Scientist: The surface this binder covers combines helices, strands and loops, with many aromatic and aliphatic side chains among polar ones. It belongs to a nuclear transport factor 2 family protein from Pseudomonadota.

The target sequence is: MPYIDLLKNIWNFIYDPETDVVEKIEKFFHKEYEQCINGVRMNRAEYTQHVLAQRQTMTIDSIDYKHVLEKGNELFAIYYPLGKNREGLPLEAEVIAYFHFENQQLYRIHGQVRLIKGDLTDVDMNE

The starting 64-residue minibinder is: SPVRTDASSGLVKAVLANNLTDKEMMKVAKEELTKAYKKQGIDGVTPQEIKDDAKAVVTMHLFF

In silico complex, binder last:
């Protein structure tokens, strides 16, 4: 099975609010998993807490995978998650990331997420 | 630009506080990054750079 199909499966479980994310992370993420996204680093335990919190703040409705290059147990992808915040307002981003798999599990992710749709103006309205 | 420091423990806990709006997450991220940069001796970070770093943190939290 290509690693892009594994990645798509993993994201389908992570972003489905009905799944047991603790169980899925233990299954699909290496026990030594680390990520670095936008310069924010997390290990597997921290990522688990992050996903639990993320599920309470927004939903991901779809992911559009535009480019994937795969070699061995590594892949680079450009994809576009589309979702909504708690207020029902649309959110969209671009993800550009490197993925490293070990034992059919995510071992390392390194990437960037850029906001395309959404308003992150803080309470300070100085424009 | 990527966040300048590993502010992960305090920043993650603050952003993980449930019931924050997107704008409240921005405020919290700015406050936590300011504290983390001071604690680690990272000087000369402008208010706009703090805003940019906070935006990167909140965007990561929302989408990843």
């Amino acid at each position: 099975m290509p690693y892009i199909d594994l990645l798509k499966n993993i994201w389908n479980f992570i972003y489905d609010p009905e799944t047991d994310v603790v169980e899925k992370i233990e299954k699909f993420f290496h026990k030594e998993y680390e990520q670095c996204i936008n310069g924010v680093r997390m290990n597997r335990a921290e990522y688990t807490q992050h996903v639990l919190a993320q599920r309470q703040t927004m939903t991901i409705d779809s992911i559009d995978y535009k480019h994937v290059l795969e070699k061995g147990n590594e892949l680079f992808a450009i994809y576009y998650p589309l979702g909504k915040n708690r207020e029902g307002l649309p959110l969209e981003a671009e993800v550009i990331a490197y993925f490293h798999f070990e034992n059919q599990q995510l071992y390392r992710i390194h990437g960037q997420v850029r906001l395309i749709k959404g308003d992150l103006t803080d309470v300070d309205m100085n424009e | 630009s990527p966040v300048r420091t590993d502010a992960s423990s305090g920043l993650v806990k603050a952003v993980l506080a449930n019931n924050l709006t997107d704008k409240e997450m921005m405020k919290v991220a700015k406050e936590e990054l300011t504290k983390a940069y001071k604690k680690q001796g990272i000087d000369g970070v402008t208010p706009q750079e703090i805003k940019d770093d906070a935006k990167a943190v909140v965007t990561m939290h929302l989408f990843f």

How do they meet?

Colleague: All structures and outcomes here are computed predictions, not measurements. The binder's third helix and tail supply most of the interface. Its Phe63 lies against target Met58, Pro81 and Leu91, and its Phe64 against target Trp11, Ile37 and Ile109. The first two helices and their connecting loop add further contacts. This design is our current lead until something beats it.

Scientist: Would the binder substitutions p.Met60Val, p.Leu62Val and p.Phe64Met hurt how it sticks?

Colleague: Yes, they're predicted to hurt. Val60 no longer reaches target Met42, Val62 loses target Met58 and Leu120, and Met64 gives up much of the ring's packing, including target Trp11. Smaller side chains probably fill this surface poorly, though their individual effects can't be separated.

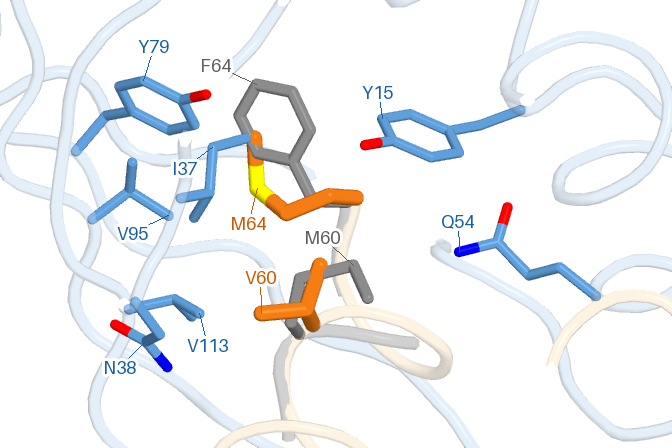
Substitutions p.Phe64Met and p.Met60Val near target Tyr15, Ile37 and Val95, with old side chains gray, new ones orange and target residues blue. In every panel, a dashed line is a polar contact in that particular model; the text goes by what most predictions agree on, which may be fewer bonds.

Scientist: Will p.Leu16Ile, p.Leu20Phe and p.Leu62His let the binder engage more strongly?

Colleague: No, about as strongly, by prediction. Ile16 keeps only target Ala53, and Phe20 loses the backbone hydrogen bond to target Arg86. His62 still meets target Gln54, Met58 and Leu91, so its ring may be an adequate stand-in for leucine.

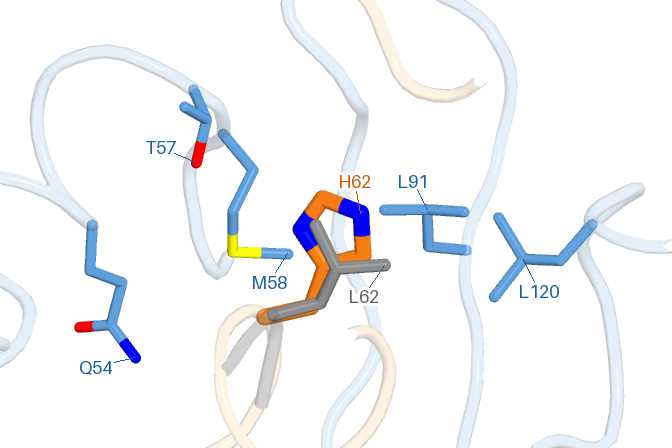
Substitution p.Leu62His beside target Gln54, Met58 and Leu91.

Scientist: Do p.Leu20Tyr, p.Lys30Arg and p.Phe63Asn favour or disfavour binding?

Colleague: They strongly disfavour predicted binding. No reliable arrangement of the complex emerges, so the new contacts are unknown. I suspect that small, polar asparagine can't replace Phe63's broad hydrophobic packing, but the other substitutions could contribute.

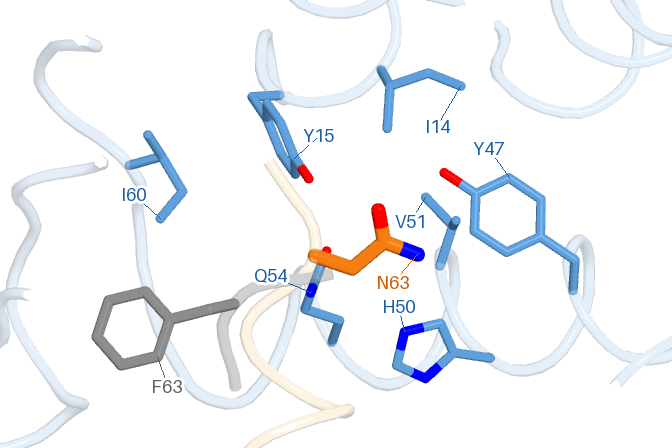
Substitution p.Phe63Asn, overlaid on the lead's pose, near target Tyr15, Gln54 and Ile60.

Scientist: Quick check on p.Pro2Thr, p.Thr21Leu and p.Met25Asn: gain, loss, or wash?

Colleague: A predicted loss. Thr2 hydrogen-bonds to the target backbone at Asn38 and Gly39, and Leu21 meets target Asn85. However, Asn25 drops methionine's contact with target Thr57, and binder Asp22 leaves target Leu120. The lost packing may outweigh the gains.

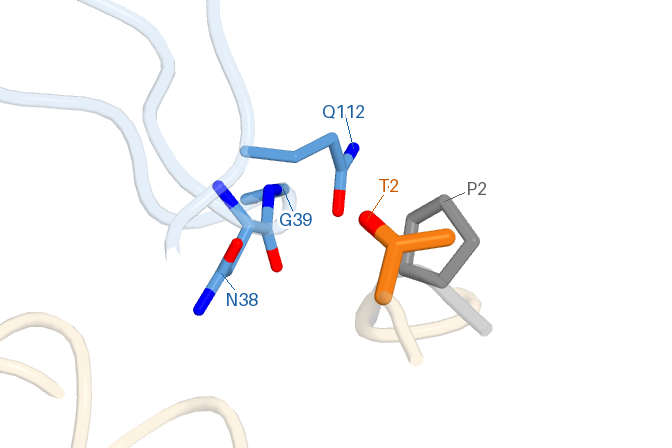
Substitution p.Pro2Thr beside target Asn38 and Gly39.

Scientist: If the binder carried p.Asn19Glu, would binding get stronger?

Colleague: No, it's expected to stay about the same. This loop residue trades a backbone hydrogen bond to target Arg86 for a salt bridge. Pairing charges means stripping water from them, which may cancel the benefit.

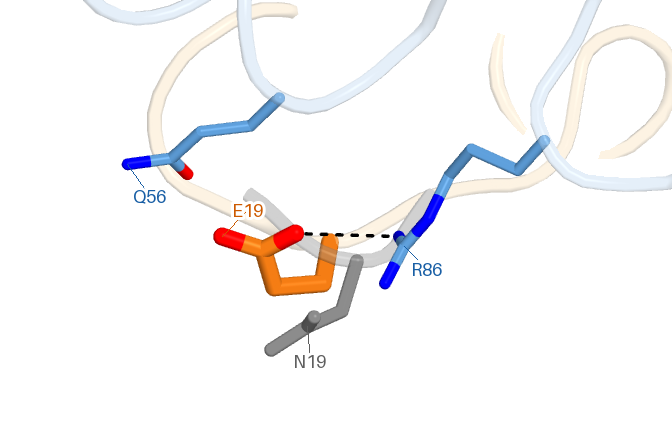
Substitution p.Asn19Glu with target Gln56 and Arg86.

Scientist: Would p.Asn18Thr hurt how the binder sticks?

Colleague: No, no real effect is predicted. Thr18 loses asparagine's contact with target Gln56, and binder Asn19 loses its bond to target Arg86. These loop contacts appear dispensable.

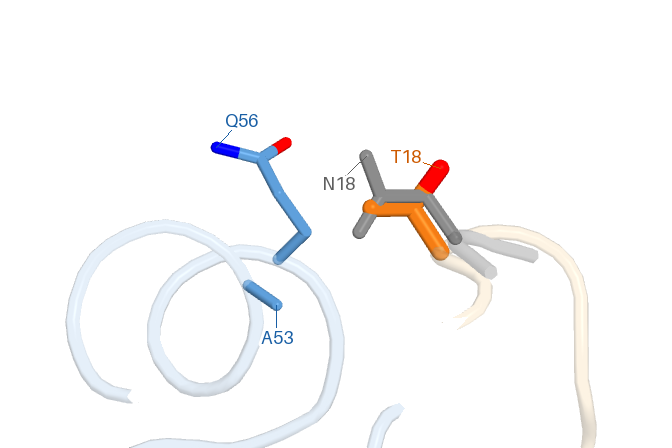
Substitution p.Asn18Thr near target Ala53 and Gln56.

Scientist: Will p.Val3Tyr, p.Thr5Ser and p.Lys30Ser strengthen engagement?

Colleague: No, modelled strength is similar. Tyr3 rests against target Asn38 without valine's backbone bond, and Ser5 has no lasting contact. Ser30 loses the salt bridge to target Asp122, while binder Lys51 picks up target Thr121 and Met125, perhaps compensating.

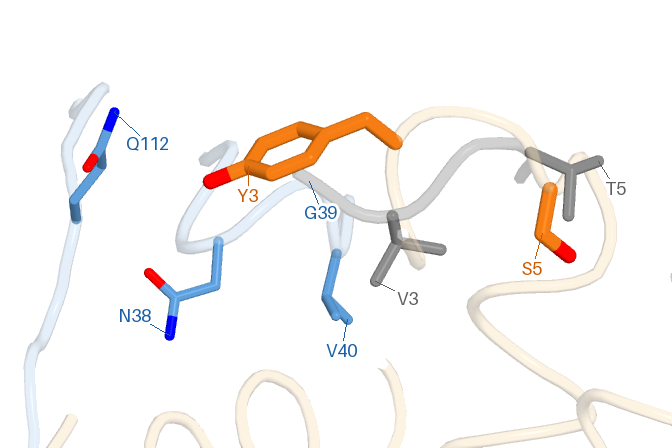
Substitutions p.Val3Tyr and p.Thr5Ser near target Asn38, Gly39 and Val40.

Scientist: Does p.Leu20Lys favour or disfavour binding?

Colleague: Neither, in the prediction. The backbone bond to target Arg86 fades to a glancing contact, while binder Ser9 meets target Glu46. This loop position doesn't seem to need a hydrophobic side chain.

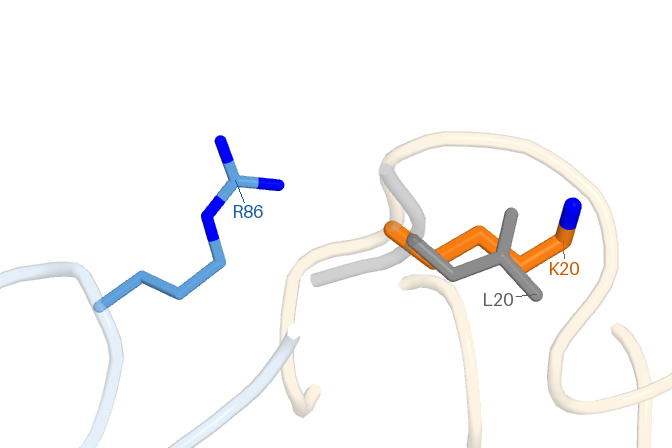
Substitution p.Leu20Lys beside target Arg86.

Scientist: And p.Thr5His, p.Lys23Tyr and p.Val58Ile: gain, loss, or wash?

Colleague: A computed loss. The substituted residues explain little: His5 still grazes target Gly39, Tyr23 loses only faint contacts, and Ile58 keeps target Leu120. Elsewhere, binder Asp22 loses its bond to target Asn85 and binder Met25 leaves target Thr57, suggesting that the second helix shifts.

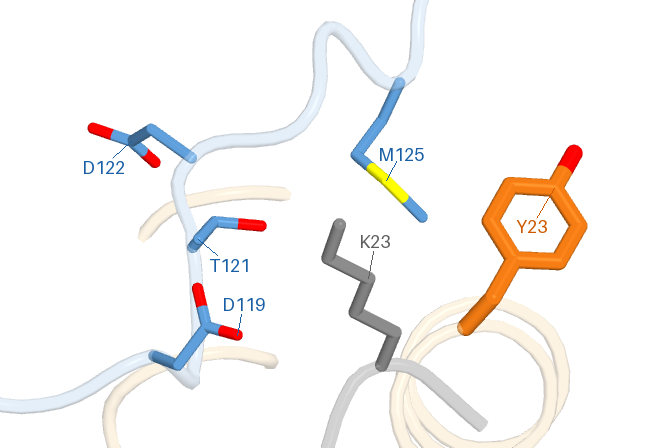
Substitution p.Lys23Tyr near target Asp119, Thr121 and Asp122.

Scientist: With p.Val3Asp, p.Leu62Lys and p.Phe63Ile, would binding get stronger?

Colleague: No, it's predicted to weaken sharply, and the binder can't be placed with confidence. In the current lead, Leu62 and Phe63 both cover target Met58 and Leu91. Adding a charge there while removing a ring plausibly spoils the hydrophobic fit.

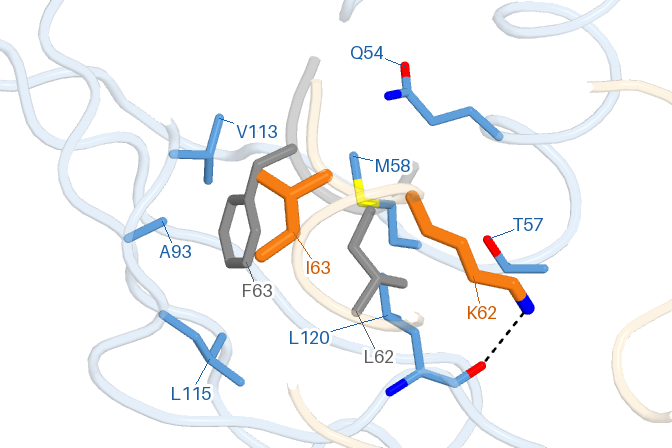
Substitutions p.Phe63Ile and p.Leu62Lys near target Met58, Val113 and Leu120.

Scientist: Would p.Lys30Tyr hurt binding?

Colleague: No, the prediction hardly moves. On the second helix, the salt bridge to target Asp122 gives way to packing against target Met125. Again, that charge pair looks replaceable.

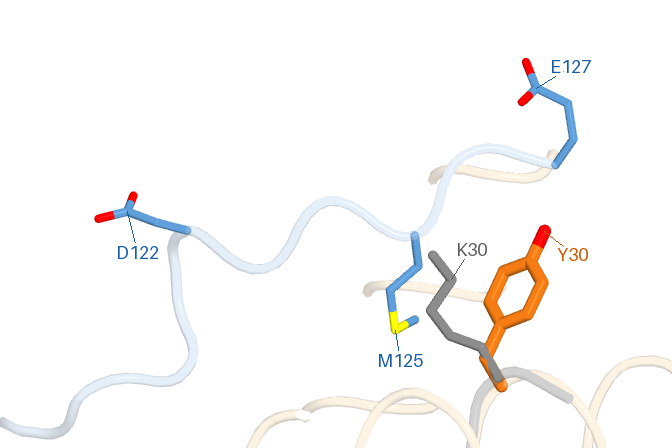
Substitution p.Lys30Tyr with target Asp122 and Met125.

Scientist: Will p.Asn19Gln, p.Asp22Gln and p.Phe63Lys let it engage more strongly?

Colleague: No, far less strongly, by prediction. There's no trustworthy pose to inspect. Lysine would bring a charge into Phe63's largely nonpolar surroundings, a likely cost, although disturbed bonds to target Arg86 and Asn85 could also matter.

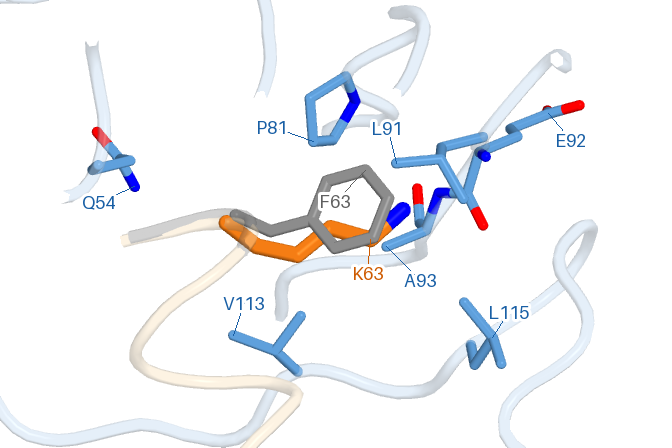
Substitution p.Phe63Lys, overlaid on the lead's pose, among target Pro81, Leu91 and Leu115.

Scientist: Do p.Thr21Glu, p.Phe63Trp and p.Phe64His favour or disfavour binding?

Colleague: They heavily disfavour modelled binding. Glu21 gains a salt bridge to target Arg86, but the tail rearranges. Trp63 takes over Phe64's site at target Trp11, Ile37 and Ile109, while His64 moves toward target Tyr79 and Pro81. Aromatic character alone seems insufficient, so size and shape probably count too.

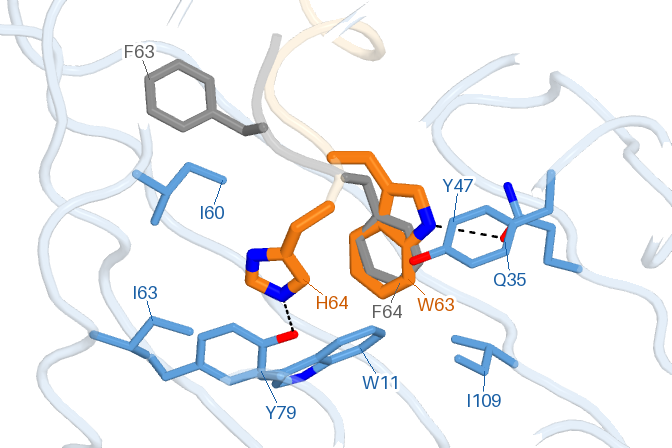
Substitutions p.Phe63Trp and p.Phe64His among target Trp11, Gln35 and Tyr79.

Scientist: Quick check on p.Val3Leu: gain, loss, or wash?

Colleague: A predicted wash. Leu3 stays against target Gly39 but loses the backbone bond to target Asn38, which apparently contributes little.

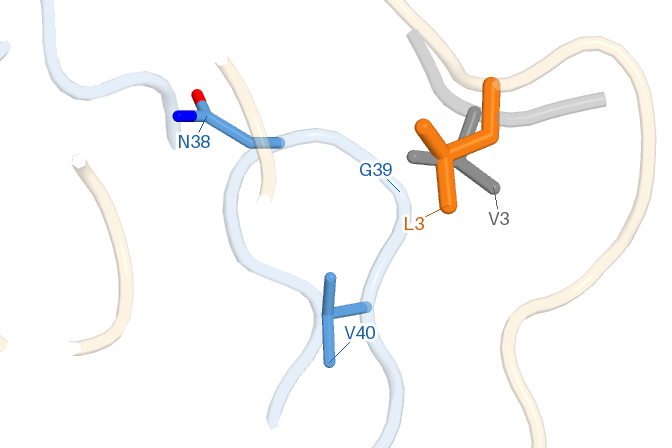
Substitution p.Val3Leu beside target Asn38 and Gly39.

Scientist: If it carried p.Thr59Phe, would binding get stronger?

Colleague: No, it's expected to weaken instead. On the third helix, Thr59 touches target Val113, Arg114 and Leu115. The ring keeps only the last and reaches target Leu120, which binder Met26 then loses. Binder Asp22's bond to target Asn85 also goes. Phenylalanine may be too bulky here.

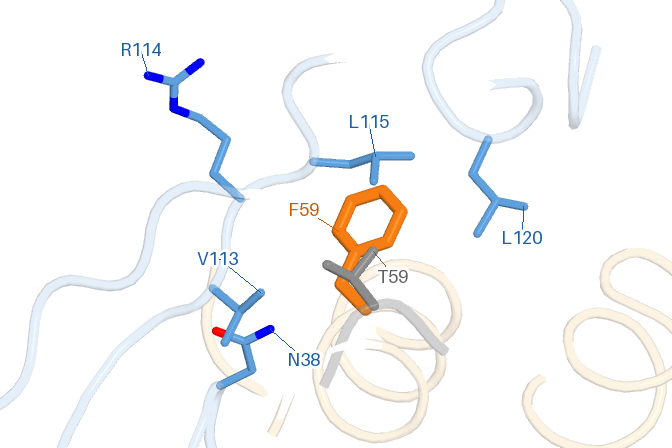
Substitution p.Thr59Phe near target Val113, Leu115 and Leu120.

Scientist: Would p.Thr59Ile hurt how it sticks?

Colleague: No, it's actually predicted to help, and this variant becomes the current lead. Ile59 keeps target Val113 and Leu115, exchanging target Arg114 for Leu120. Isoleucine branches like threonine but is nonpolar, so it probably suits this patch without a ring's bulk.

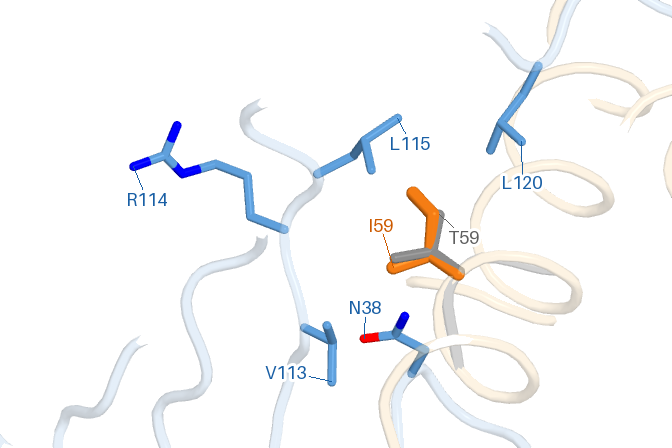
Substitution p.Thr59Ile near target Val113, Leu115 and Leu120.

Scientist: On that lead, do p.Thr5Gln, p.Ile59Thr and p.Met60Phe favour or disfavour binding?

Colleague: They greatly favour predicted binding, so all three enter the current lead, undoing the isoleucine. Phe60 keeps methionine's contacts with target Ile37, Val40 and Met42 and adds target Asn38 and His50. Thr59 regains target Arg114. Gln5 reaches target Arg41, while binder Ser1 and Arg4 form new hydrogen bonds to the target backbone. Fuller packing and a resettled first helix may both help, but neither is isolated.

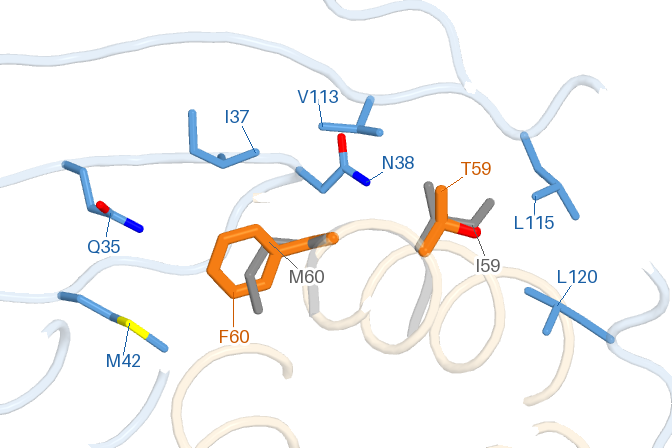
Substitutions p.Met60Phe and p.Ile59Thr near target Ile37, Met42 and Val113.

Scientist: Now p.Val12Ile, p.Leu20Phe and p.Phe64Leu: gain, loss, or wash?

Colleague: A large predicted loss. Ile12 moves from target Gln49 and His50 to Met42, and Phe20 gains a backbone bond to target Arg86. Leu64 loses target Trp11, Gln35 and Ile109, and the bonds from binder Ser1 and Arg4 disappear. Leucine may underfill the ring's site.

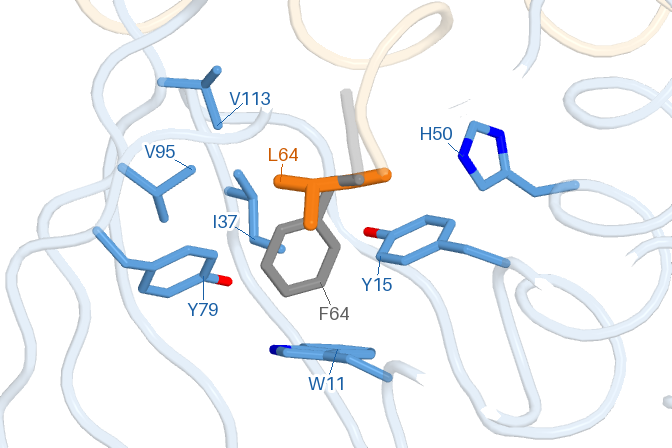
Substitution p.Phe64Leu among target Trp11, Ile37 and Val113.

Scientist: With p.Val12Phe, p.Thr59Phe and p.Phe64Asn, would binding get stronger?

Colleague: No, it's predicted to weaken greatly, leaving no dependable picture of the complex. Phe59 is unfavourable alone in the starting design, and asparagine is unlikely to replace Phe64's hydrophobic packing. Phe12's share is unclear.

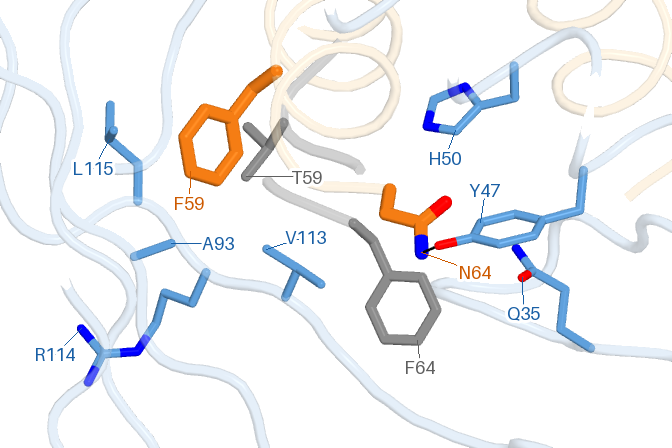
Substitutions p.Phe64Asn and p.Thr59Phe near target Gln35, Val113 and Leu115.

Scientist: Which design comes out best overall?

Colleague: The one carrying p.Thr5Gln and p.Met60Phe, with the original Thr59. Its predicted binding is far better than the start's, and its interface is confidently modelled.

Its sequence is: SPVRQDASSGLVKAVLANNLTDKEMMKVAKEELTKAYKKQGIDGVTPQEIKDDAKAVVTFHLFF

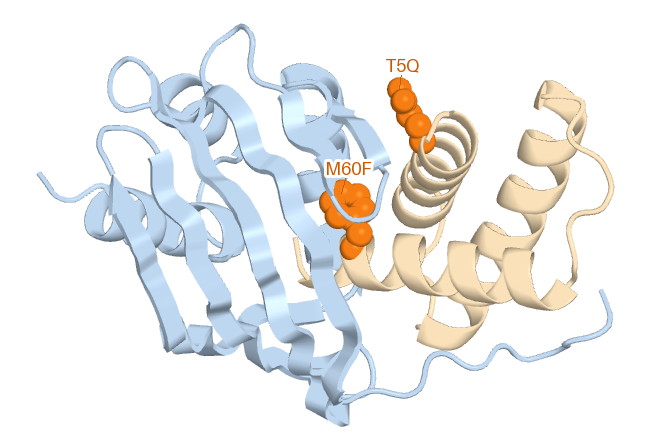
The final complex, with the target pale blue, the binder pale orange, and binder Gln5 and Phe60 as orange spheres.

Scientist: So what does this target want from a binder?

Colleague: The predictions favour a closely fitted, hydrophobic third helix and tail. Keep binder Phe63 and Phe64: every variant altering either fares worse, although always alongside other substitutions. Binder position 60 does best with phenylalanine, in company with Gln5. Position 59 suits a compact branched side chain, with isoleucine beating threonine alone but untested beside Phe60. Position 62 accepts leucine or, apparently, histidine.

Binder Met25 against target Thr57 and binder Asp22's bond to target Asn85 also look worth preserving, since their loss accompanies weaker predicted binding. Binder positions 3, 18, 19, 20 and 30 each tolerate a single substitution, and a new salt bridge to target Arg86 brings no evident gain. The predictions argue against a bulky ring at 59 and, above all, against smaller, polar or charged replacements for the two terminal phenylalanines.